Antibody substitutions against a bacterial DUF1801 domain-containing protein

Target, whose residues carry no prefix: MATPKKAAPSKTATKPKKAPASKQDAGAFLAALDHPLKADIETVRKLILAASPEIAEGVKWNSLSFRHTDWFATVNLRSTTTIQLVMHTGAKVKDNPDFTIPDDTGLLVWLAKDRALATLGTGKTLKANTKAFTAIVKAWIKYV

Starting antibody Fv, with heavy (H:) and light (L:) chains each numbered sequentially: VH: QITLKESGPTLVKPTQTLTLTCTFSGFSLRGLAVGVSWIRQPPGKALEWLASIDWLDGEDYNPSLKSRLTVTKDTSKNQVVLTMTNMDPVDTATYYCAREDFKLFEYWGQGTLVTVSS VL: DIQMTQSPSSLSTSVGDRVTITCRASQDINDDLAWYQQKPGKAPKLLIYDADKLESGVASRFSGSGSGTDFTFTISSLQPEDVATYFCQQYYNLVFTFGQGTKLEIK

Folding the sequences together gives this model.
């Protein structure tokens, strides 16, 4: 016995919105954050946001995360001695054979084709990595 | 290709300590930003997360059970070990280990039923 | 802890019917919600993540929606192989919690 497939109109369904709908914004998250590297995390936040006006911030995976079309960077808050981010293309690994990121200074340790760790240091070391990391972010978001 | 398997006793007595081992293949905690979690399911009831350990030795525990739980790893053997003290009949459940990737559990072991009974 | 409440607790319906299951979080969890299918004697299988994103290899009849506190899981046309228990999971914070499950049967 076939049932009717005629769906009721979904008048509550609106066009999808791309912007993060996070109710816990990054500012509130950072204000409440108790982390030994908090000041350096704020520095990295500014670096990532400055790489493109299309980058949004939010709270994802219980951490400061950054989104272009999809989430692509997440601070590793378990790291208490160096700033480390997971660079990715969203919650799931994507198999994109064209995915290529120049990394002349070797900031990235690759975990999968589209997932890497960026270890940036603290204080003066972090500042020294600013240009190289910004270039990586600009290249990365072309694939996200 | 990615597998996890739970091993350990299937029957323990009340007050005993349970030790379960998760042996995994197809990935390494050393080479990935992933973790292994222990999750249990009492018969006919909801899943309950117990503990996680990641490649940076970060450990997280369910706060309601934290005093009873220890998670450790042996990266050279691709093993994660759960220890749970002072077992009680209410702890009877199927125990799973699962790979945690961005807090999602895509790969699970088959599970092992642990019965706590006199 | 963030409590996840599913409704209904069980559901019996016919092949081809549309199935709707809801999950409510005790606080705003943004879209940090996943849906799992668990067949008897098996581990859960991830179907939906980030509230509305279909896991690779999962049939398109499965979908999810919602944000904040109220979430919906839908099977557009029930198939015999969909007999299972379905769970939501929040991962908004470090203490993962699951809904109590919805047992789906075919009458």
């Amino acid at each position: 016995m076939a049932t009717p497939k005629k769906a009721a109109p979904s008048k509550t369904a609106t066009k999808p919105k791309k912007a993060p709908a996070s109710k816990q914004d990054a500012g509130a998250f950072l204000a409440a954050l108790d982390h030994p590297l908090k000041a350096d995390i704020e520095t990295v936040r500014k670096l990532i946001l400055a790489a493109s006006p299309e980058i949004a911030e939010g709270v994802k995976w219980n951490s400061l995360s950054f989104r272009h079309t999809d989430w692509f960077a997440t601070v590793n808050l378990r790291s208490t001695t160096t700033i480390q981010l997971v660079m990715h293309t969203g919650a799931k690994v994507k198999d994109n054979p064209d995915f290529t990121i120049p990394d002349d200074t070797g900031l990235l340790v690759w975990l999968a084709k589209d997932r890497a760790l960026a270890t940036l240091g603290t204080g003066k070391t972090l500042k020294a990595n600013t240009k190289a990391f910004t270039a990586i972010v600009k290249a990365w978001i072309k694939y996200v | 290709q990615i597998t996890l398997k739970e091993s350990g006793p299937t029957l323990v007595k009340p007050t005993q300590t349970l030790t379960l081992t998760c042996t995994f293949s197809g990935f390494s905690l050393r080479g990935l930003a992933v973790g292994v979690s222990w999750i249990r399911q009492p018969p006919g009831k909801a899943l309950e997360w117990l503990a996680s350990i990641d490649w940076l030795d970060g450990e997280d525990y369910n706060p309601s059970l934290k005093s009873r739980l220890t998670v450790t790893k042996d990266t050279s053997k691709n093993q994660v070990v759960l220890t749970m003290t002072n077992m009680d009949p209410v702890d009877t459940a199927t125990y799973y280990c699962a790979r945690e990737d961005f807090k999602l559990f895509e790969y699970w072991g088959q599970g092992t039923l642990v019965t706590v009974s006199s | 802890d963030i409590q996840m409440t599913q409704s209904p607790s069980s559901l019996s319906t016919s092949v081809g019917d549309r199935v709707t299951i809801t999950c409510r979080a005790s606080q705003d969890i943004n879209d940090d919600l996943a849906w799992y299918q668990q067949k008897p004697g098996k581990a859960p299988k991830l179907l939906i993540y980030d509230a509305d994103k279909l896991e690779s290899g999962v049939a398109s009849r499965f979908s999810g929606s919602g944000s904040g506190t109220d979430f919906t899981f839908t099977i557009s046309s029930l198939q015999p192989e969909d007999v299972a228990t379905y769970f939501c999971q929040q991962y908004y914070n470090l203490v993962f919690t699951f809904g109590q499950g919805t047992k789906l049967e075919i009458k």

Every structure and change in binding described here is computed, and none is measured in the lab.

Round 1. Would H:D60R+H:F102W make the binder better? Prediction: probably not; it looks far worse, and the starting sequence remains the working design. H:Asp60 forms a salt bridge with target Arg78, while H:Phe102 nestles among Trp61, Val86, His88, Ala91 and Arg115 and makes a backbone hydrogen bond to Trp61. The variant cannot be placed reliably. Arginine may repel Arg78 and tryptophan may crowd the phenylalanine's site, but their effects cannot be separated.

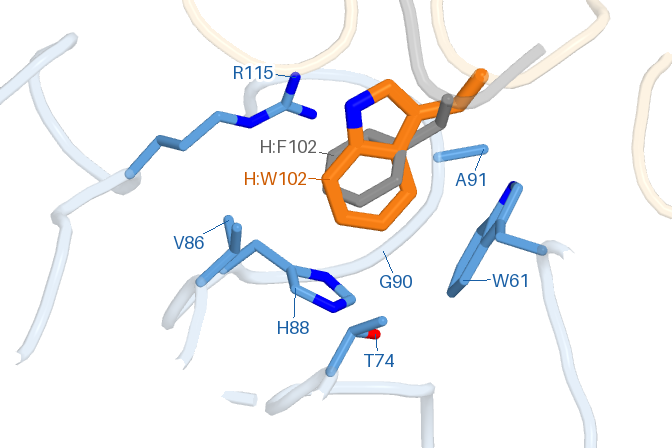
H:F102W beside target Trp61, His88 and Arg115, with the old side chain gray, the new one orange and target residues blue. The close-ups each come from a single predicted structure, whose polar contacts are dashed; the text goes by what most predictions agree on, which may be fewer bonds.

Round 2. Can the H:A33W variant out-bind the working design? Prediction: yes, it can, and the substitution is kept. In CDR-H1, H:Ala33 only grazes target Val86, Leu111 and Leu117. With tryptophan the pose shifts, and the residue lies against Val86 and Arg115, with a backbone hydrogen bond to the latter. The larger side chain probably covers surface that alanine hardly reaches.

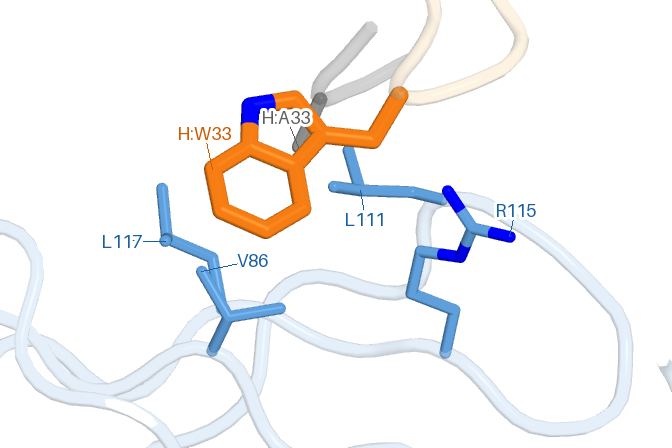
H:A33W with target Val86, Leu111, Arg115 and Leu117.

Round 3. What does L:N93H do to the interaction with the target? Prediction: nothing notable; the interaction holds, and the working design is unchanged. Asparagine and histidine alike only brush target Asn62 from CDR-L3. The binder shifts and neighbouring L:Leu94 loses its packing against Asn62, at no evident net cost.

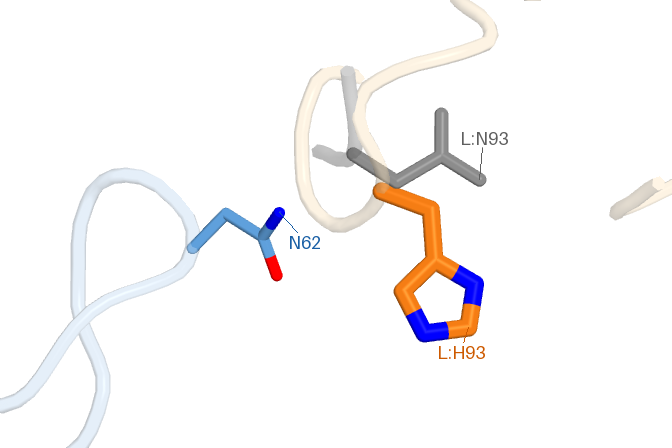
L:N93H next to target Asn62.

Round 4. Is binding gained or reduced with L:K53R? Prediction: gained, and arginine joins the working design. L:Lys53 in CDR-L2 pairs with target Asp70 in the starting complex, but has no steady partner by this stage. Arginine restores that salt bridge, plausibly because its longer reach and broad charged group meet the carboxylate more easily. Elsewhere, H:Leu32 gains contact with target Ala112.

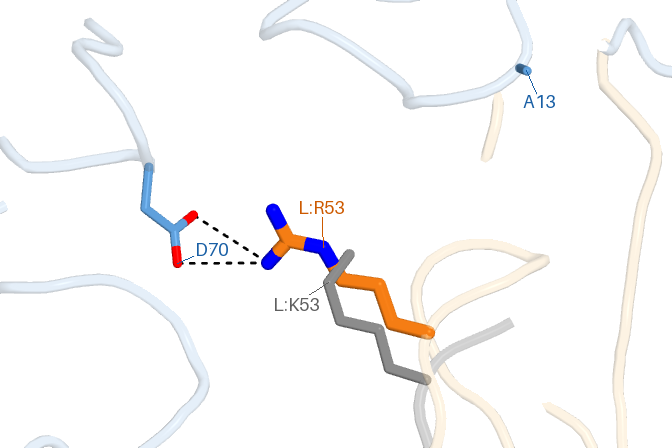
L:K53R with target Ala13 and Asp70.

Round 5. Should I worry that H:R30S+H:W33Q might harm binding? Prediction: yes, binding worsens, so neither is kept. Position 30 has no lasting target contact with either side chain. H:Gln33 rests against Leu111 in a shifted pose, giving up tryptophan's packing against Val86 and Arg115 and its backbone hydrogen bond, while H:Leu32 leaves Ala112. A polar amide on this largely nonpolar patch is the likelier cause, though it is not tested alone.

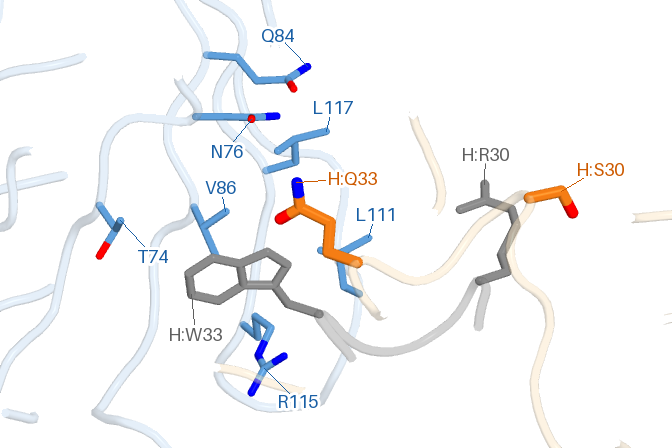
H:R30S+H:W33Q with target Val86, Leu111 and Arg115.

Round 6. Which direction does affinity move with H:F102D? Prediction: steeply downward, so phenylalanine stays. In CDR-H3, H:Phe102 is surrounded by target Trp61, His88, Gly90, Ala91 and Arg115, whereas the aspartate variant has no dependable binding pose. This single substitution isolates the position's importance. Aspartate probably leaves the ring's space unfilled and brings a charge that is costly to bury, even with Arg115 nearby.

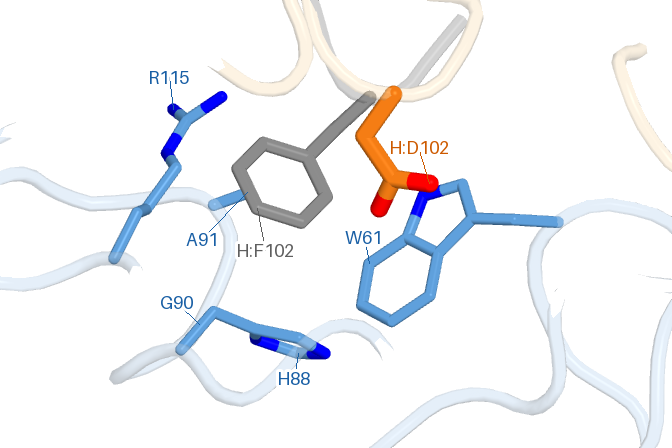
H:F102D laid onto the earlier design's pose, among target Trp61, His88, Gly90, Ala91 and Arg115.

Round 7. Would L:L94V make the binder better? Prediction: probably not; it looks unchanged, and leucine stays. Both side chains lean on target Asn62 from CDR-L3, so the shorter one seems sufficient. The pose moves and H:Leu32 loses contact with Ala112, which suggests that this contact is dispensable.

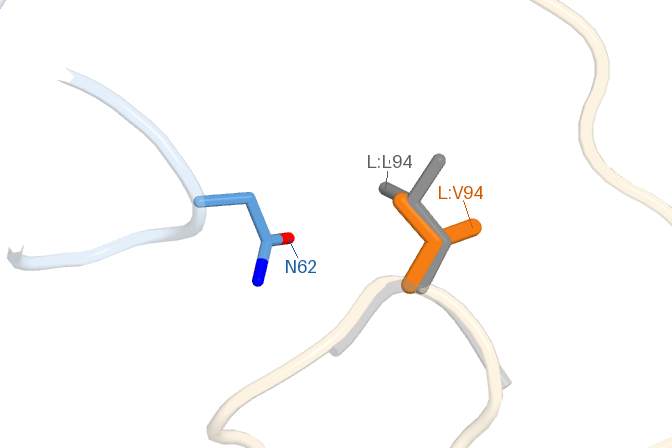
L:L94V beside target Asn62.

Round 8. Can H:D54E+L:N93G out-bind the working design? Prediction: yes, it can, and both are carried forward. H:Glu54 in CDR-H2 keeps aspartate's salt bridge to target Arg78, and L:Gly93, like asparagine, only skims Asn62. The contacts change elsewhere as the binder resettles: H:Leu32 trades Ala112 for Asn76 and Val86, while H:Trp33 gains Trp61 and loses its packing and hydrogen bond with Arg115. The longer acid or the more flexible glycine could permit this rearrangement.

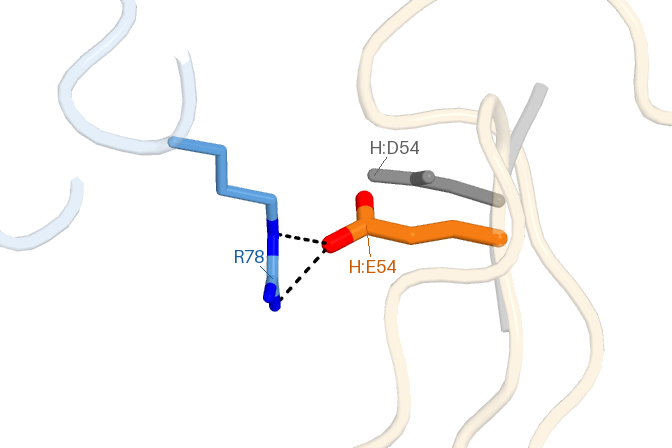
H:D54E beside target Arg78.

Round 9. What does H:E54D+H:K103N do to the interaction? Prediction: it loosens the interaction, and the pair is dropped. Either acid at position 54 pairs with target Arg78. In CDR-H3, H:Asn103 retains lysine's contact with Trp61 and adds a hydrogen bond to Asn62. As the pose shifts, H:Trp55 gains Leu111 and H:Leu32 loses Asn76. These contacts do not readily explain the decline, and an added hydrogen bond evidently guarantees no gain.

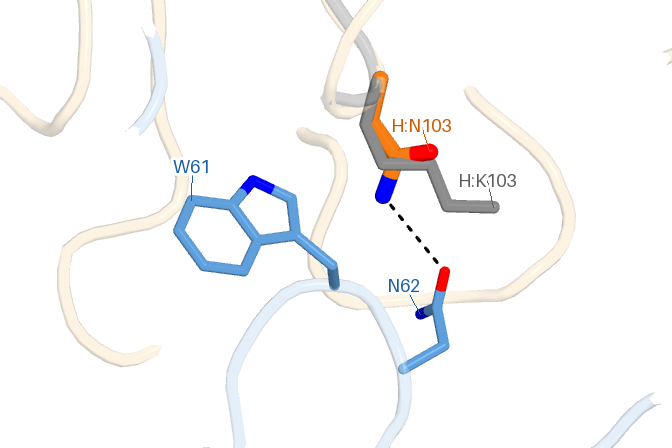
H:K103N near target Trp61 and Asn62, with the old binder laid onto the new pose.

Round 10. Is binding gained or reduced with H:W33N+H:F102Y? Prediction: greatly reduced, so the working design stands. Beforehand, H:Trp33 lies against target Trp61 and Thr74, and H:Phe102 occupies its niche by Trp61 and His88. Afterwards, no trustworthy pose emerges. Asparagine removes a broad nonpolar surface and tyrosine adds a hydroxyl to what may be a snug site, so either or both could be responsible.

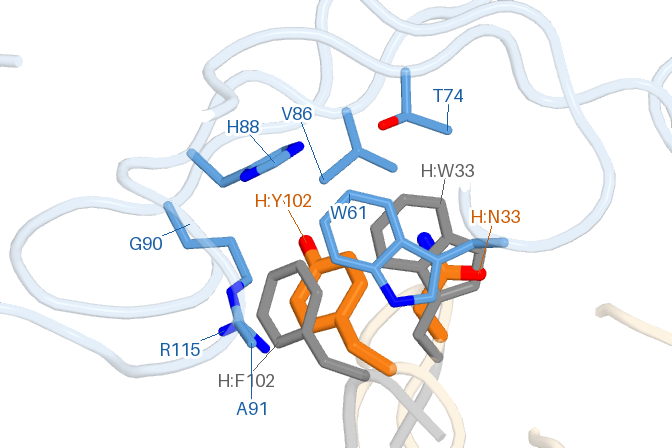
H:W33N+H:F102Y among target Trp61, Thr74, Val86 and His88.

Round 11. Should I worry that H:K103T+L:Y49L might harm binding? Prediction: yes, it becomes far worse, and both are discarded. H:Lys103 rests against target Trp61, and the framework residue L:Tyr49 against Ala91 and Lys92. The variant's placement is too uncertain to assign new contacts. Threonine lacks lysine's long hydrocarbon stem and leucine lacks tyrosine's flat ring, so packing may suffer at either site.

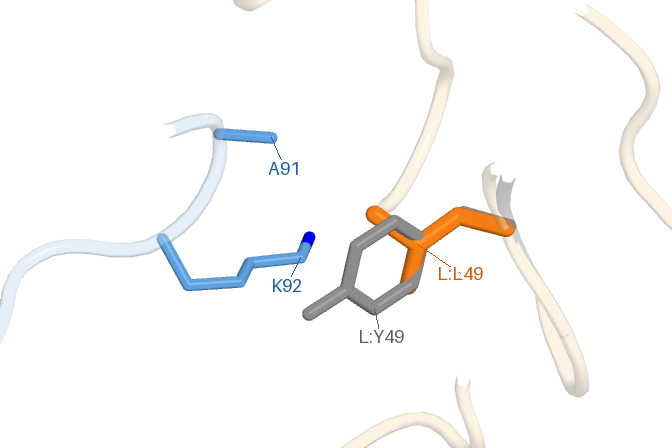
L:Y49L laid onto the earlier design's pose, beside target Ala91 and Lys92.

Round 12. Which direction does affinity move with H:W33M+H:L56S? Prediction: upward, and both enter the working design. H:Met33 packs against target Trp61 and Val86, where tryptophan meets Trp61 and Thr74. In CDR-H2, H:Ser56 comes just within reach of Asn76 and Arg78, where leucine has no regular partner. The shifted pose also adds packing between H:Glu54 and Arg78 and takes L:Tyr49 off Ala91. Flexible methionine may fit the nonpolar patch better, and serine may suit its polar rim, but neither can claim the gain alone.

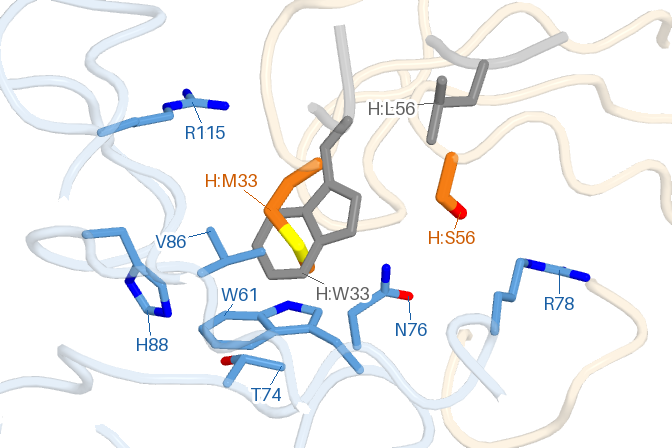
H:W33M+H:L56S with target Trp61, Thr74, Asn76, Arg78 and Val86.

Round 13. Would H:G58W+L:D28M make the binder better? Prediction: probably not; it looks unchanged, and neither is adopted. H:Trp58 in CDR-H2 lies against target Arg78, which glycine scarcely meets, but H:Glu54 loses its own packing there, perhaps an even trade. L:Asp28 in CDR-L1 has already lost its starting salt bridge to Lys23, and methionine finds no stable partner either. The pose shifts, and L:Asn30 gains a hydrogen bond to target Asp25.

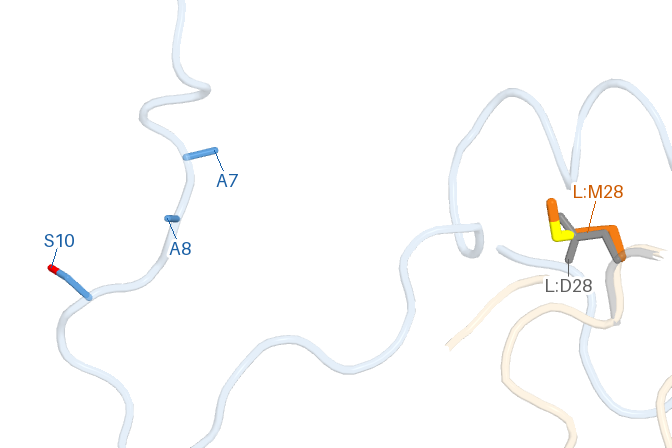
L:D28M with target Ala7, Ala8 and Ser10.

Round 14. Can H:K103N+L:N30S out-bind the working design? Prediction: no, it falls short and is set aside. H:Asn103 still contacts target Trp61, while position 30 in CDR-L1 swaps a glancing contact with Val59 for equally faint ones with Ala21, Ser22 and Lys23. L:Tyr49 regains Ala91 as the binder moves. The contacts offer no clear cause, but H:K103N also features in the decline of round 9, which casts suspicion on losing the lysine.

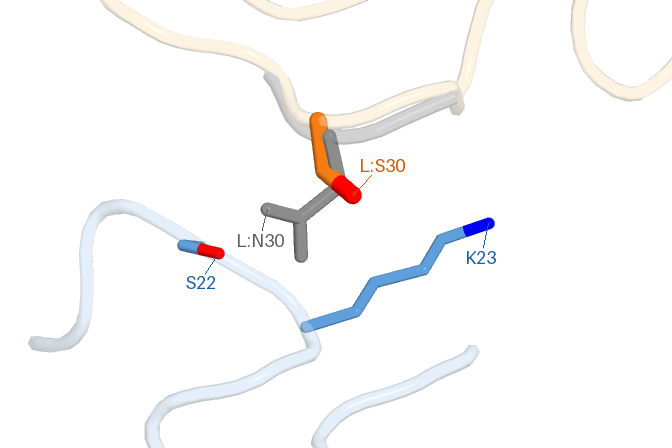
L:N30S near target Ser22 and Lys23, with the old binder laid onto the new pose.

Round 15. What does H:G31I+H:L32P do to the interaction? Prediction: it tightens the interaction, and both CDR-H1 substitutions are kept. H:Ile31 presses against target Arg115, where glycine makes no consistent contact. H:Pro32 retains leucine's packing with Val86, Leu111 and Leu117 and the backbone hydrogen bond to Arg115, but no longer packs against Arg115 or Ala116. Isoleucine may take over the covering of Arg115 while proline stiffens the loop, although their separate contributions are unknown.

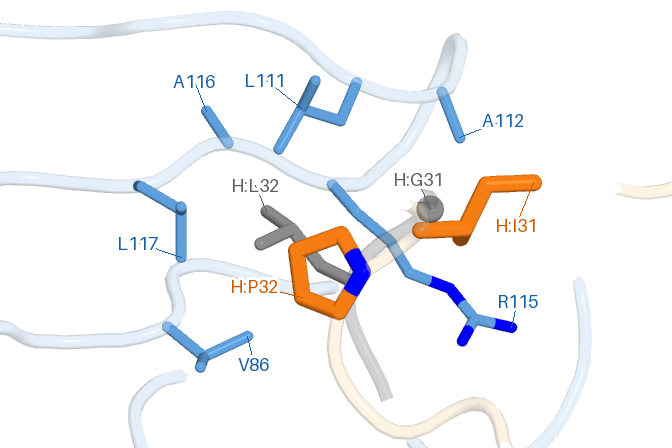
H:G31I+H:L32P among target Val86, Leu111, Arg115 and Leu117.

Round 16. Is binding gained or reduced with H:M33D+H:F102Y? Prediction: sharply reduced, and neither is retained. H:Asp33 gives up methionine's packing with target Trp61 and Val86, and only grazes Val86 and Arg115. H:Tyr102 loses Gly90 but keeps phenylalanine's other contacts, including the backbone hydrogen bond. A short, charged residue on the nonpolar patch looks the likelier problem, though tyrosine may contribute, as it also appears in the large drop of round 10.

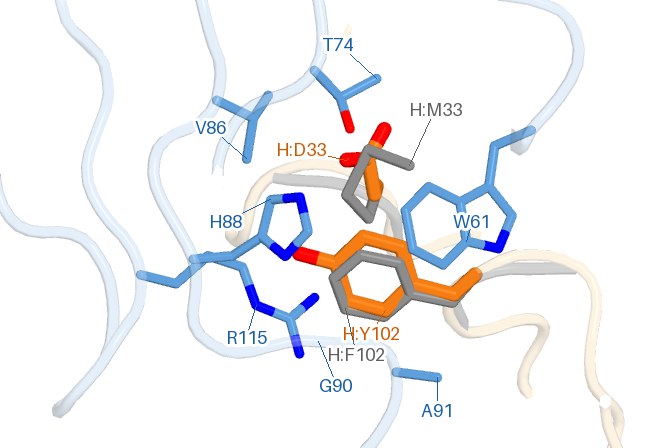
H:M33D+H:F102Y with target Trp61, Val86, Gly90 and Arg115.

Round 17. Should I worry that L:N30L+L:G93D might harm binding? Prediction: no, it seems to leave binding alone, and the working design stays as it is. L:Asn30 brushes target Ser22, Lys23 and Val59, and leucine brushes Asp25 and Val59 in a shifted pose. L:Asp93 keeps glycine's faint contact with Asn62 and adds another with Lys6. Both positions appear too peripheral for these changes to matter much.

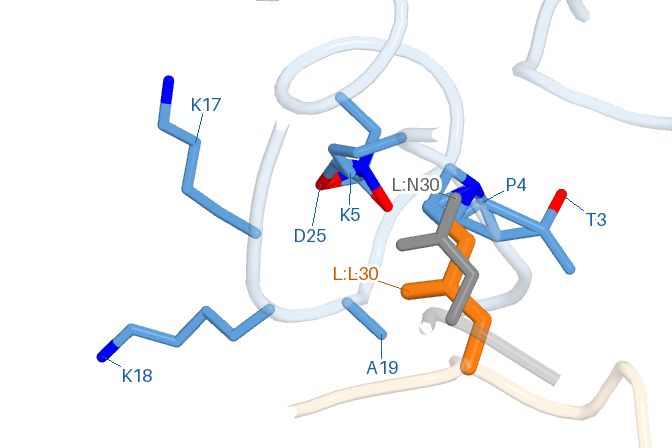
L:N30L with target residues including Lys5, Lys17 and Asp25.

The best design overall comes from round 15 and is predicted to bind far better than the start. It carries H:G31I+H:L32P+H:A33M+H:D54E+H:L56S+L:K53R+L:N93G.

Final sequence: VH: QITLKESGPTLVKPTQTLTLTCTFSGFSLRIPMVGVSWIRQPPGKALEWLASIEWSDGEDYNPSLKSRLTVTKDTSKNQVVLTMTNMDPVDTATYYCAREDFKLFEYWGQGTLVTVSS VL: DIQMTQSPSSLSTSVGDRVTITCRASQDINDDLAWYQQKPGKAPKLLIYDADRLESGVASRFSGSGSGTDFTFTISSLQPEDVATYFCQQYYGLVFTFGQGTKLEIK

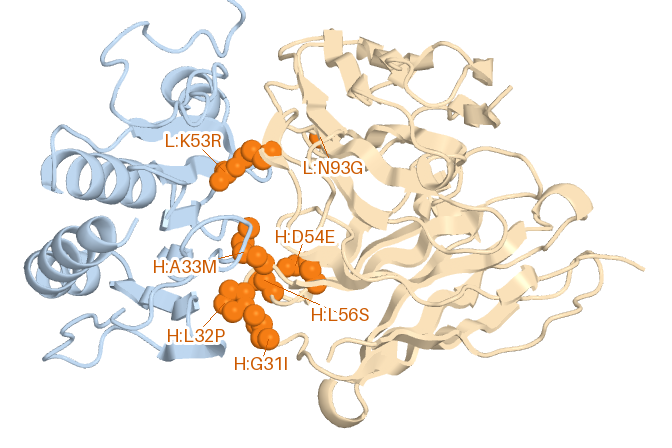
The whole final complex, with the target pale blue, the binder pale orange and side chains that differ from the start as orange spheres.

What does this target want from a binder? The predictions favor a nonpolar centre ringed by complementary charges. At the centre, they favor phenylalanine at H:102, against target Trp61, His88, Gly90, Ala91 and Arg115, and a sizeable nonpolar side chain at H:33, with methionine reaching Trp61 and Val86 in the best design. H:Pro32 and H:Trp55 extend the cover over Val86 and Leu117, and H:Ile31 lies against Arg115. H:Lys103 beside Trp61 and L:Tyr49 beside Lys92 look worth preserving, although neither is varied alone.

Around that centre, the modelled interface mostly pairs binder acids with target bases: H:Glu54 and H:Asp60 with Arg78, H:Asp101 with Arg115, H:Glu106 and L:Glu55 with Lys92, and L:Asp31, L:Asp32 and L:Asp50 with Lys60. Small, polar H:Ser56 hydrogen-bonds to Asn76. Opposite target Asp70, arginine is favored over lysine at L:53, despite the like charge of nearby Lys94.

The predictions argue most directly against aspartate at H:102. On the evidence of paired substitutions, they also discourage larger rings there, polar or acidic residues at H:33, shorter polar residues at H:103 and a positive charge at H:60. They show little preference among the side chains tried at the light-chain fringe, at L:28, L:30, L:93 and L:94.